# Antibody Fv variants against an SseB-like protein

An arginine on a β-strand, with both its backbone and its charged side chain open to a partner, marks this site on the type III secretion system (T3SS) SseB-like protein from Actinomycetes. Short helices and several loops make up the surrounding surface.

Target sequence: MSQQPERPPGPPITEEMREQARQTPDSWLYIVDPGYQESGENIPPEGVVGAYRIDSEGEIDEEFHHNDEYEPSEQSITMPEPTNELERVLQRVATGEAPEADLPPAVLDSDLLLYAPETDDDAIYAAEMTDGSRLVPACTSVARVPEGWPGYRTVPGSALPELLDGLDLGLNLDEGLRAVIPHSVIMETAASRG

Starting Fv: VH: QVQLVQSGAEVKKPGASVKVSCKASGYLVFNSKVNWVRQAPGQGLEWMGWIDPDDGDTNYAQKVQGRVTMTADTSTSTAYMDLRSLRSDDTAVYYCARPPNYRHKGVMAVWGQGTTVTVSS VL: DIVMTQTPLSLSVTPGQPASISCKSSQSPVPKNIETYAYWYLQKPGQPPQLLIYKTSNRASGVPDRFSGSGSGTDFTLKISRVEAEDVGIYYCMQNHASTPTFGQGTKVEIK

Predicted structure:
């Protein structure tokens, strides 16, 4: 088992790439993120995934030199495949394609999986964060439930205004894409749907 | 949308250290590199480094290498910059800055209000 | 290390008149088909920097269309078609090659 993550290998070296390399000896073959190629002609440095060395005879050295400055495009961003509309809204907000104001209504329209010590437990449980704040941990789908959770309780989002009892909602807290929604915002959103 | 709120002003003596915090506000929390930029009185902007909360990776400007540590607490959406062995020429306003969303990850679009650190004997 | 050099270092402009700021990087570290981007910031008196232009020519959200950016290679320009009183401040160009930002020295814009 590896004790440290290793960088992924470079893309396969094709015959087309080798033909190109033979015409440019003693140089570099740059690998560009396709999302940066949409503008056409010029690629920013952060759009370069890495490079292969081309030796003086035009042969490609198969060692891939990763670009530490590489920033994946939206097309290359690895986010979990969304399983429901709430997760789609989360991702649209994350990419700047939708406002944060779309999140509270989407929560109210969704089923949420609240942390529970046992699957049938009716109580509301709070987690204490490192800053002393407390919130109710929930997941947006079964796919987001951490392996370490002993169980969860499924509730309709429409029940949250009453259930949260002054505690904020924490969505997908073990994921890179998380949300924390104040109880007051959930109550205001529910009231506005009158 | 996202706002960055920094800790309050600090007055320090030479040789001390200072730790400035930068907390992201907003519903959606995503990890992005947090840059630190300082500005001495009457001077231009000077980049100090960044922290990537995803893996804890950092990149520090050579001028502060060895004296700075940048960390992040993803559970509270807070980044920290700890500058040690303070000198009078560390007197500056310290800013944090980050991308506004996943699409524009290389862009310092969101800036904190700044934290004034004064180093004097 | 890439040095960003701004000219002029200060401008005094009559309201309603155009302004232009030049920024030149010390070198292009990449092949011709790999772009070098410039970024432009305005720091109004007593405020943190605010992004005006990203990726050379794109206006940031909320930035008026009197601001425009252009350039390629090592040469970049910020233009203000009609300077207004709220445009007073210090303008910085920046590049971010190798995830290591460097700022120009700044251009102070004042109203005559």
């Amino acid at each position: 088992m590896s004790q440290q993550p290793e960088r992924p290998p470079g893309p396969p070296i094709t015959e087309e790439m080798r033909e190109q390399a033979r015409q440019t000896p003693d140089s570099w073959l740059y690998i560009v993120d396709p999302g940066y190629q949409e503008s056409g002609e010029n690629i920013p440095p952060e759009g370069v995934v890495g490079a292969y060395r081309i030796d003086s005879e035009g042969e490609i050295d198969e060692e891939f030199h990763h670009n530490d400055e590489y920033e994946p495009s939206e097309q290359s961003i690895t986010m979990p495949e969304p399983t429901n509309e709430l997760e789609r809204v989360l991702q649209r907000v994350a990419t700047g394609e939708a406002p944060e104001a779309d999140l509270p209504p989407a929560v109210l329209d969704s089923d949420l999986l609240l942390y529970a010590p046992e699957t049938d437990d009716d109580a509301i449980y709070a987690a204490e964060m490192t800053d002393g704040s407390r919130l109710v941990p929930a997941c947006t789908s079964v796919a987001r439930v951490p392996e370490g959770w002993p169980g969860y309780r499924t509730v309709p989002g429409s029940a949250l205004p009453e259930l949260l009892d002054g505690l904020d909602l924490g969505l997908n807290l073990d994921e890179g894409l998380r949300a924390v929604i104040p109880h007051s915002v959930i109550m205001e959103t529910a009231a506005s749907r009158g | 949308q996202v706002q960055l709120v920094q800790s309050g002003a600090e007055v320090k003596k030479p040789g001390a250290s200072v730790k400035v915090s930068c907390k992201a506000s907003g519903y959606l929390v995503f990890n992005s590199k947090v840059n630190w930029v300082r500005q001495a009185p009457g001077q231009g902007l000077e980049w100090m480094g960044w922290i990537d909360p995803d893996d804890g990776d950092t990149n520090y400007a050579q001028k502060v290498q060895g004296r700075v540590t940048m960390t992040a607490d993803t559970s509270t959406s807070t980044a920290y910059m700890d500058l040690r062995s303070l000198r009078s020429d560390d007197t500056a306003v310290y800013y944090c800055a980050r991308p506004p969303n996943y699409r524009h990850k290389g862009v310092m679009a969101v800036w904190g209000q700044g934290t004034t650190v004064t180093v004097s004997s | 290390d890439i040095v960003m050099t701004q000219t002029p270092l200060s401008l005094s402009v009559t309201p309603g008149q155009p302004a232009s700021i030049s920024c030149k990087s010390s070198q292009s570290p990449v092949p011709k088909n790999i772009e070098t981007y410039a970024y432009w910031y305005l720091q109004k008196p007593g405020q943190p920097p605010q992004l005006l232009i990203y990726k050379t020519s794109n206006r940031a959200s909320g930035v008026p269309d009197r601001f425009s950016g252009s350039g390629s290679g090592t040469d970049f320009t910020l233009k203000i078609s009609r300077v207004e009183a709220e445009d007073v401040g210090i303008y910085y160009c920046m590049q971010n090659h190798a995830s290591t930002p460097t700022f120009g020295q700044g251009t102070k814009v004042e109203i005559k």

All structures here are computed, as is every verdict on whether a mutation strengthens, weakens or preserves binding; nothing is measured. Binder residues carry H: for the heavy chain or L: for the light chain, and target residues have no prefix. Numbering is sequential along each chain and follows no antibody scheme. Each variant is built on the current lead, which at first is the starting Fv.

1. In silico, H:G26->E should sharply lower affinity for the target. This CDR-H1 glycine only grazes E100 and V180, and with glutamate the Fv has no reliable modelled placement. Crowding, repulsion from E100 or lost backbone freedom could each be responsible. The glycine stays.

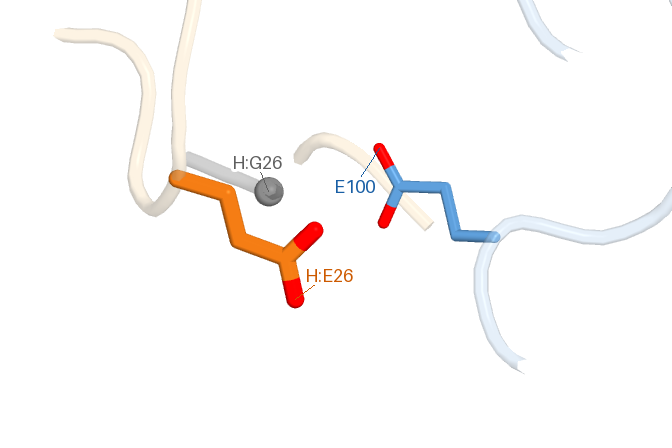
H:G26->E near E100, with the variant laid onto the earlier pose, the old residue in gray, the new in orange and the target in blue. Here and below, any dashes link polar atoms that lie close in one sampled model; the description keeps to bonds found in a majority of the models.

2. Swapping in L:I34->V is predicted to leave the Fv a weaker binder. The CDR-L1 isoleucine rests against Y30 and V48, whereas the valine variant's pose is too uncertain to read. Being one carbon smaller, valine may fill this hydrophobic patch less well. Isoleucine is retained.

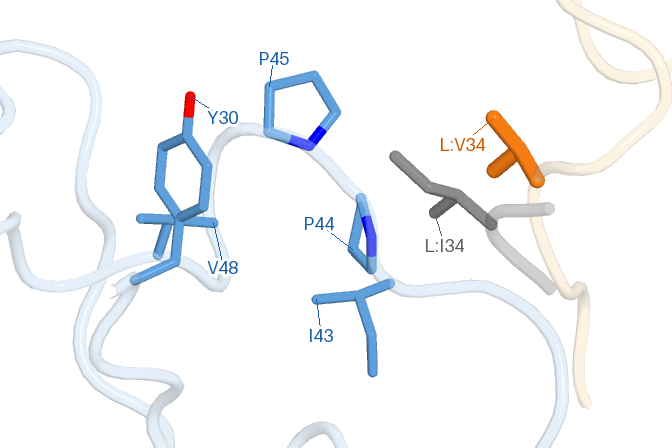
L:I34->V with Y30, I43, P44, P45 and V48.

3. The H:Y102->L variant is a better predicted binder than the current lead, and replaces it. In CDR-H3, tyrosine lies against M79 and A94 and forms a backbone-to-backbone hydrogen bond with A94. Leucine gives up M79 but keeps both A94 interactions, while L:H97 gains a hydrogen bond to Y30 and L:A98 meets W28. The smaller side chain may let the whole Fv settle more comfortably.

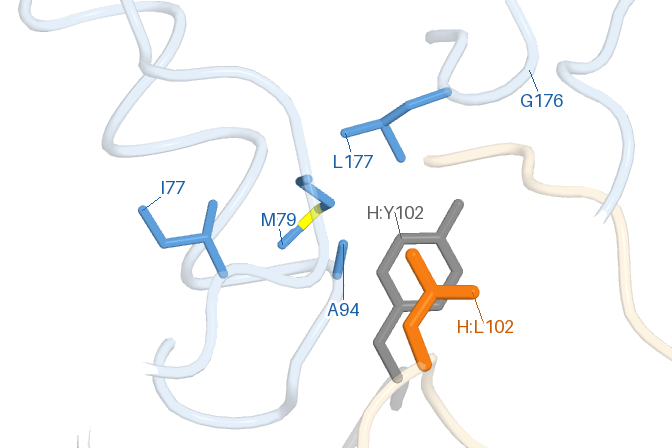
H:Y102->L with I77, M79, A94, G176 and L177.

4. Calculations indicate that H:F30->V is roughly neutral toward complex formation. Phenylalanine only brushes G176 and L177, and valine makes no lasting contact, so the ring appears to add little. The current lead is unchanged.

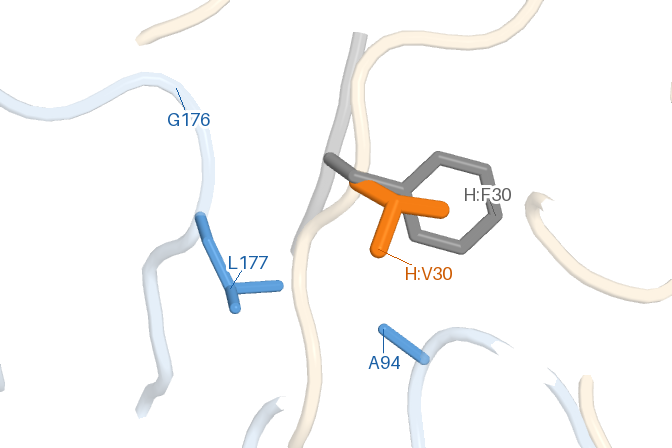
H:F30->V with A94, G176 and L177.

5. As a variant of the current lead, H:Y27->V is expected to bind more weakly. The CDR-H1 tyrosine nestles among E100, P104, P182 and V185, with backbone hydrogen bonds to E100 and V180. Valine yields no trustworthy pose, plausibly because it is too short to span the surface the ring covers. Tyrosine is kept.

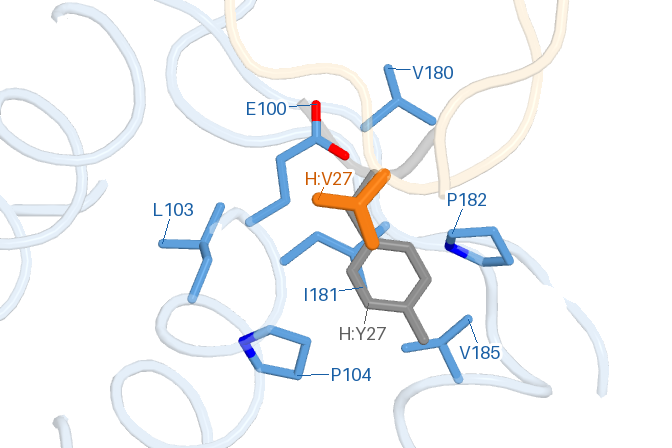
H:Y27->V with E100, P104, V180, P182 and V185.

6. In silico, L:K32->N should leave affinity about where it is. Lysine makes only glancing contact with N42, and asparagine has no steady partner. The L:H97 bond to Y30 and the L:A98 contact with W28 both disappear, which suggests that neither is essential. The mutation is not carried forward.

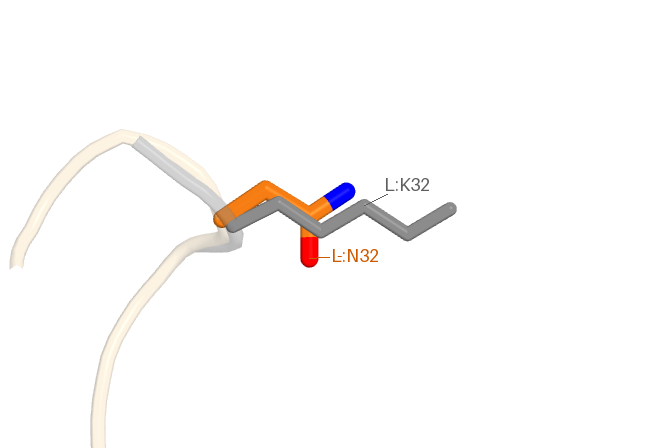
L:K32->N, with no target residue close enough to draw.

7. Swapping in H:L28->Q is predicted to leave the Fv a much weaker binder. Leucine sits in a hydrophobic pocket formed by V93, A94, L103 and L177, and makes a backbone hydrogen bond to E100. The glutamine variant cannot be placed with confidence. Burying a polar amide among these side chains probably costs hydrogen bonds to water that the pocket cannot replace, and leucine stays.

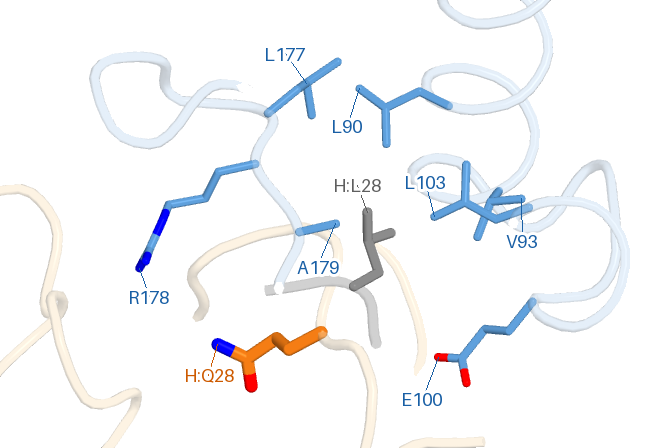
H:L28->Q with L90, V93, E100, L103 and L177.

8. The H:G106->Q variant is modelled as about as good a binder as the current lead. The CDR-H3 glycine skims D68 and E69, while glutamine reaches E71. Elsewhere, H:K33 leaves D68, and the hydrogen bonds from L:Y39 to E69 and L:H97 to Y30 are lost. The gain and losses may cancel, and glycine is retained.

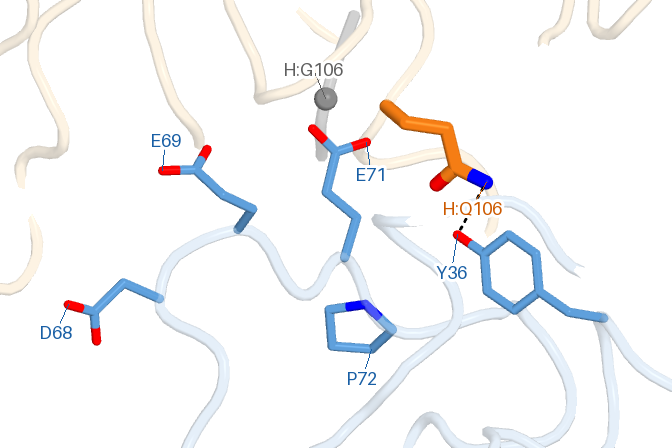
H:G106->Q with D68, E69, E71 and P72.

9. Calculations indicate that H:L28->H strongly disfavors complex formation. Leucine's fit against V93, A94, L103 and L177 gives way to a complex with no dependable pose. Histidine and glutamine differ in shape but are both polar, so the pocket seems to need an aliphatic occupant. The current lead stands.

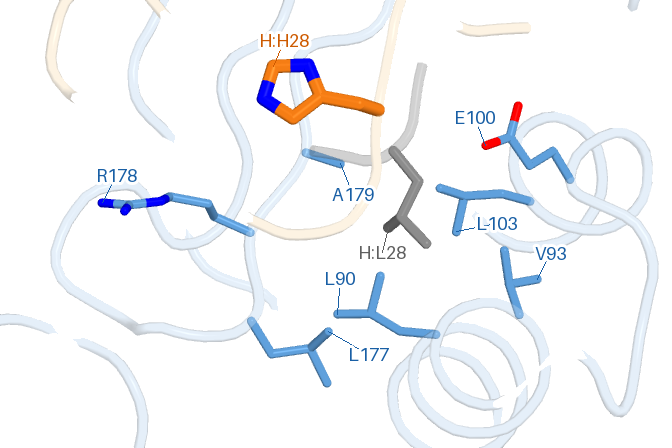
H:L28->H with L90, V93, E100, L103 and L177.

10. As a variant of the current lead, L:P29->F is expected to bind about equally well. Proline's backbone hydrogen bond to Y30 goes, and phenylalanine finds no stable contact. L:V30 and L:H97 also lose Y30, while H:Q1 gains a backbone hydrogen bond to E100. These contacts appear dispensable or exchangeable, and the mutation is set aside.

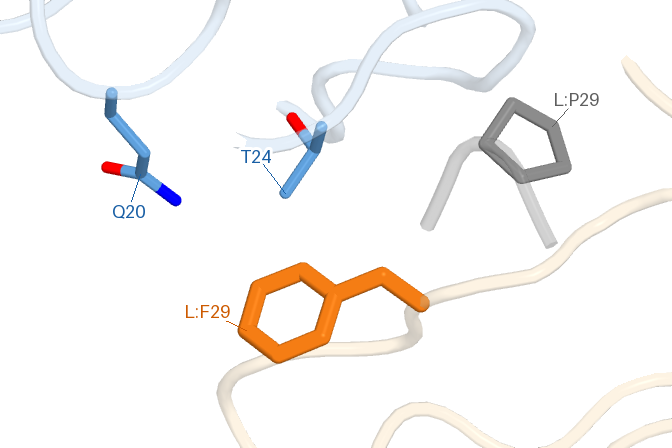
L:P29->F with Q20 and T24, the old binder laid onto the new pose.

11. In silico, H:L102->W should lower affinity. Leucine holds A94 through packing and a backbone hydrogen bond, but tryptophan gives no convincing arrangement. Leucine ranks above both aromatic residues tried here, which suggests limited room beside A94. It remains in the current lead.

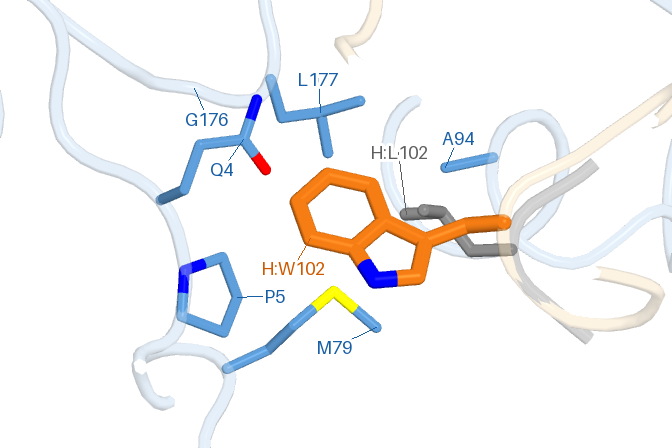
H:L102->W with Q4, P5, M79, A94, G176 and L177.

12. Swapping in H:D54->S is predicted to leave binding much the same. The CDR-H2 aspartate leans on Q4, and serine keeps no regular contact. A touch so near the target's N-terminus is probably worth little. Aspartate stays.

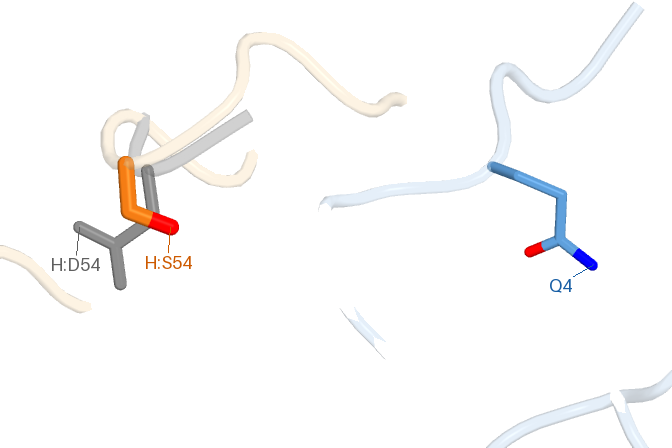
H:D54->S with Q4.

13. The L:N96->R variant is a better predicted binder than the current lead, and takes its place. The CDR-L3 asparagine has no consistent target partner, whereas arginine reaches E69. A long, positive side chain plausibly suits this acidic loop. The gain comes even though H:K33 loses D68, and L:P29 and L:V30 lose Y30.

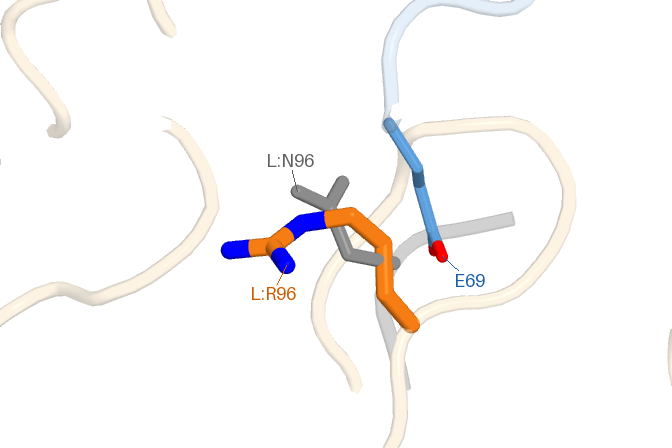
L:N96->R with E69.

14. Calculations indicate that H:R103->H disfavors complex formation. In the current lead, this CDR-H3 arginine forms a salt bridge with E97, while histidine lies against T95 instead. Histidine is shorter and mostly uncharged at neutral pH, so the missing ion pair is the likely cost. Arginine is kept.

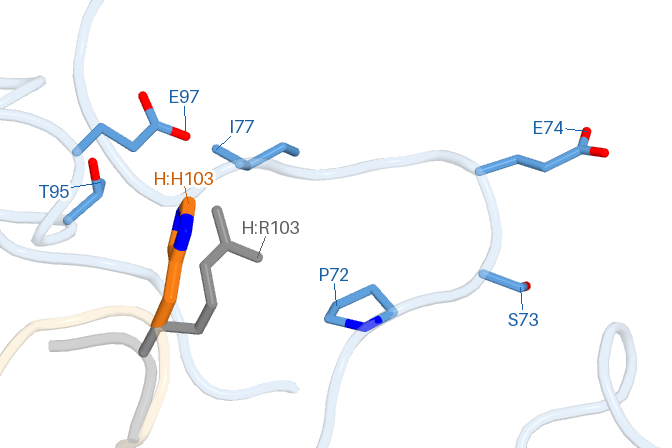
H:R103->H with E74, I77, T95 and E97.

15. As a variant of the current lead, H:S32->P is expected to be a similarly effective binder. Neither residue engages the target steadily. H:Y27 picks up I181, H:V29 picks up A179 and L:P29 regains its bond to Y30, but L:K55 loses a salt bridge with E71. These shifts may offset one another, and serine remains.

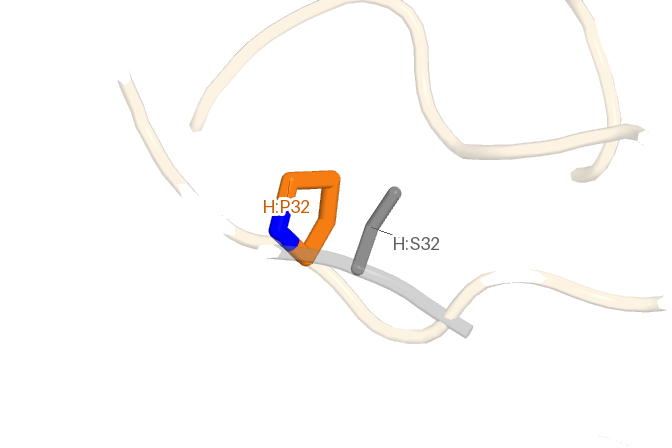
H:S32->P, with no target residue near enough to show.

16. In silico, L:I34->Y should greatly lower affinity. Isoleucine now contacts Y30, P45 and V48; tyrosine keeps Y30 and V48 and exchanges P45 for I43. That exchange alone does not explain so large a drop. Taken with the valine result, it suggests a patch sensitive to size and shape, and isoleucine stays.

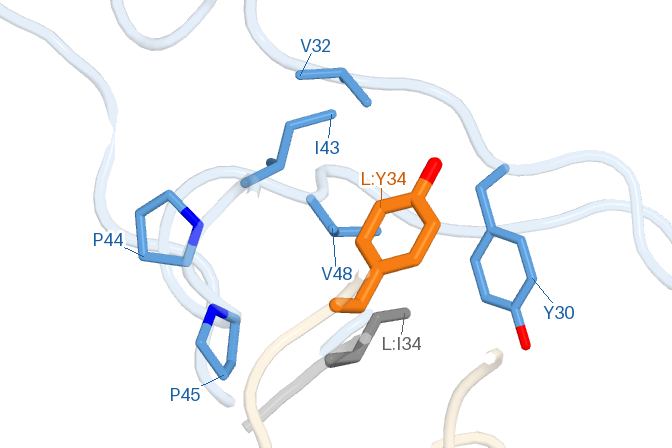
L:I34->Y with Y30, I43, P45 and V48.

17. Swapping in H:V29->D is predicted to make the Fv a stronger binder, and the mutation joins the current lead. Valine lies against R178 and shares a backbone-to-backbone hydrogen bond with it. Aspartate preserves that bond and adds a salt bridge, the likely source of the gain. In the framework, H:T74 now packs against R178, while H:S75 loses its hydrogen bond to T130.

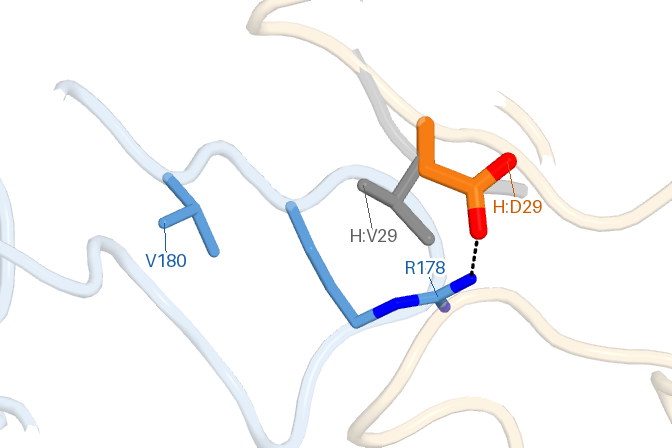
H:V29->D with R178 and V180.

The best design of the series combines H:Y102->L, L:N96->R and H:V29->D. Its predicted binding is far better than that of the starting Fv, and its interface is modelled with moderate confidence. In that model, L:R96 forms a salt bridge with E69 and H:K33 again contacts D68.

Final Fv: VH: QVQLVQSGAEVKKPGASVKVSCKASGYLDFNSKVNWVRQAPGQGLEWMGWIDPDDGDTNYAQKVQGRVTMTADTSTSTAYMDLRSLRSDDTAVYYCARPPNLRHKGVMAVWGQGTTVTVSS VL: DIVMTQTPLSLSVTPGQPASISCKSSQSPVPKNIETYAYWYLQKPGQPPQLLIYKTSNRASGVPDRFSGSGSGTDFTLKISRVEAEDVGIYYCMQRHASTPTFGQGTKVEIK

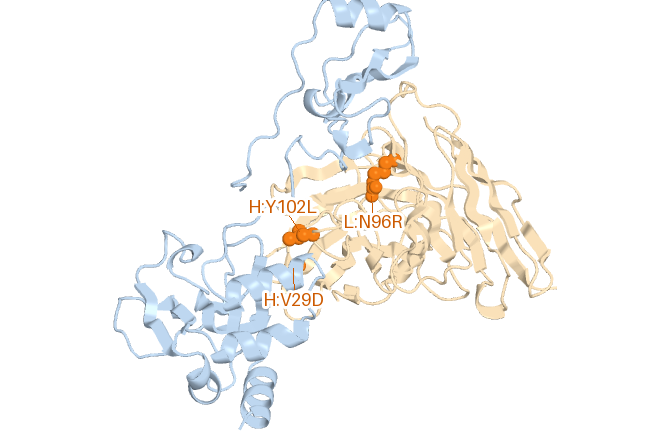
The whole final complex, with the target in pale blue, the binder in pale orange and side chains that differ from the start as orange spheres.

For this target, the predictions favor a CDR-H1 that hydrogen-bonds to the backbone from G176 to V180. It should present an aromatic ring at H:27 for the surface around P104 and P182, leucine at H:28 for the hydrophobic pocket, and aspartate at H:29 for R178. They also favor medium-sized aliphatic side chains at H:102, against A94, and at L:34, where isoleucine meets Y30 and V48. Arginines at H:103 and L:96 complement E97 and E69.

The changes to avoid are polar residues at H:28, glutamate in place of H:G26, valine at H:27 or L:34, aromatic bulk at H:102 or L:34, and loss of the charge at H:103. The substitutions tried at H:30, H:32, H:54, H:106, L:29 and L:32 make little predicted difference.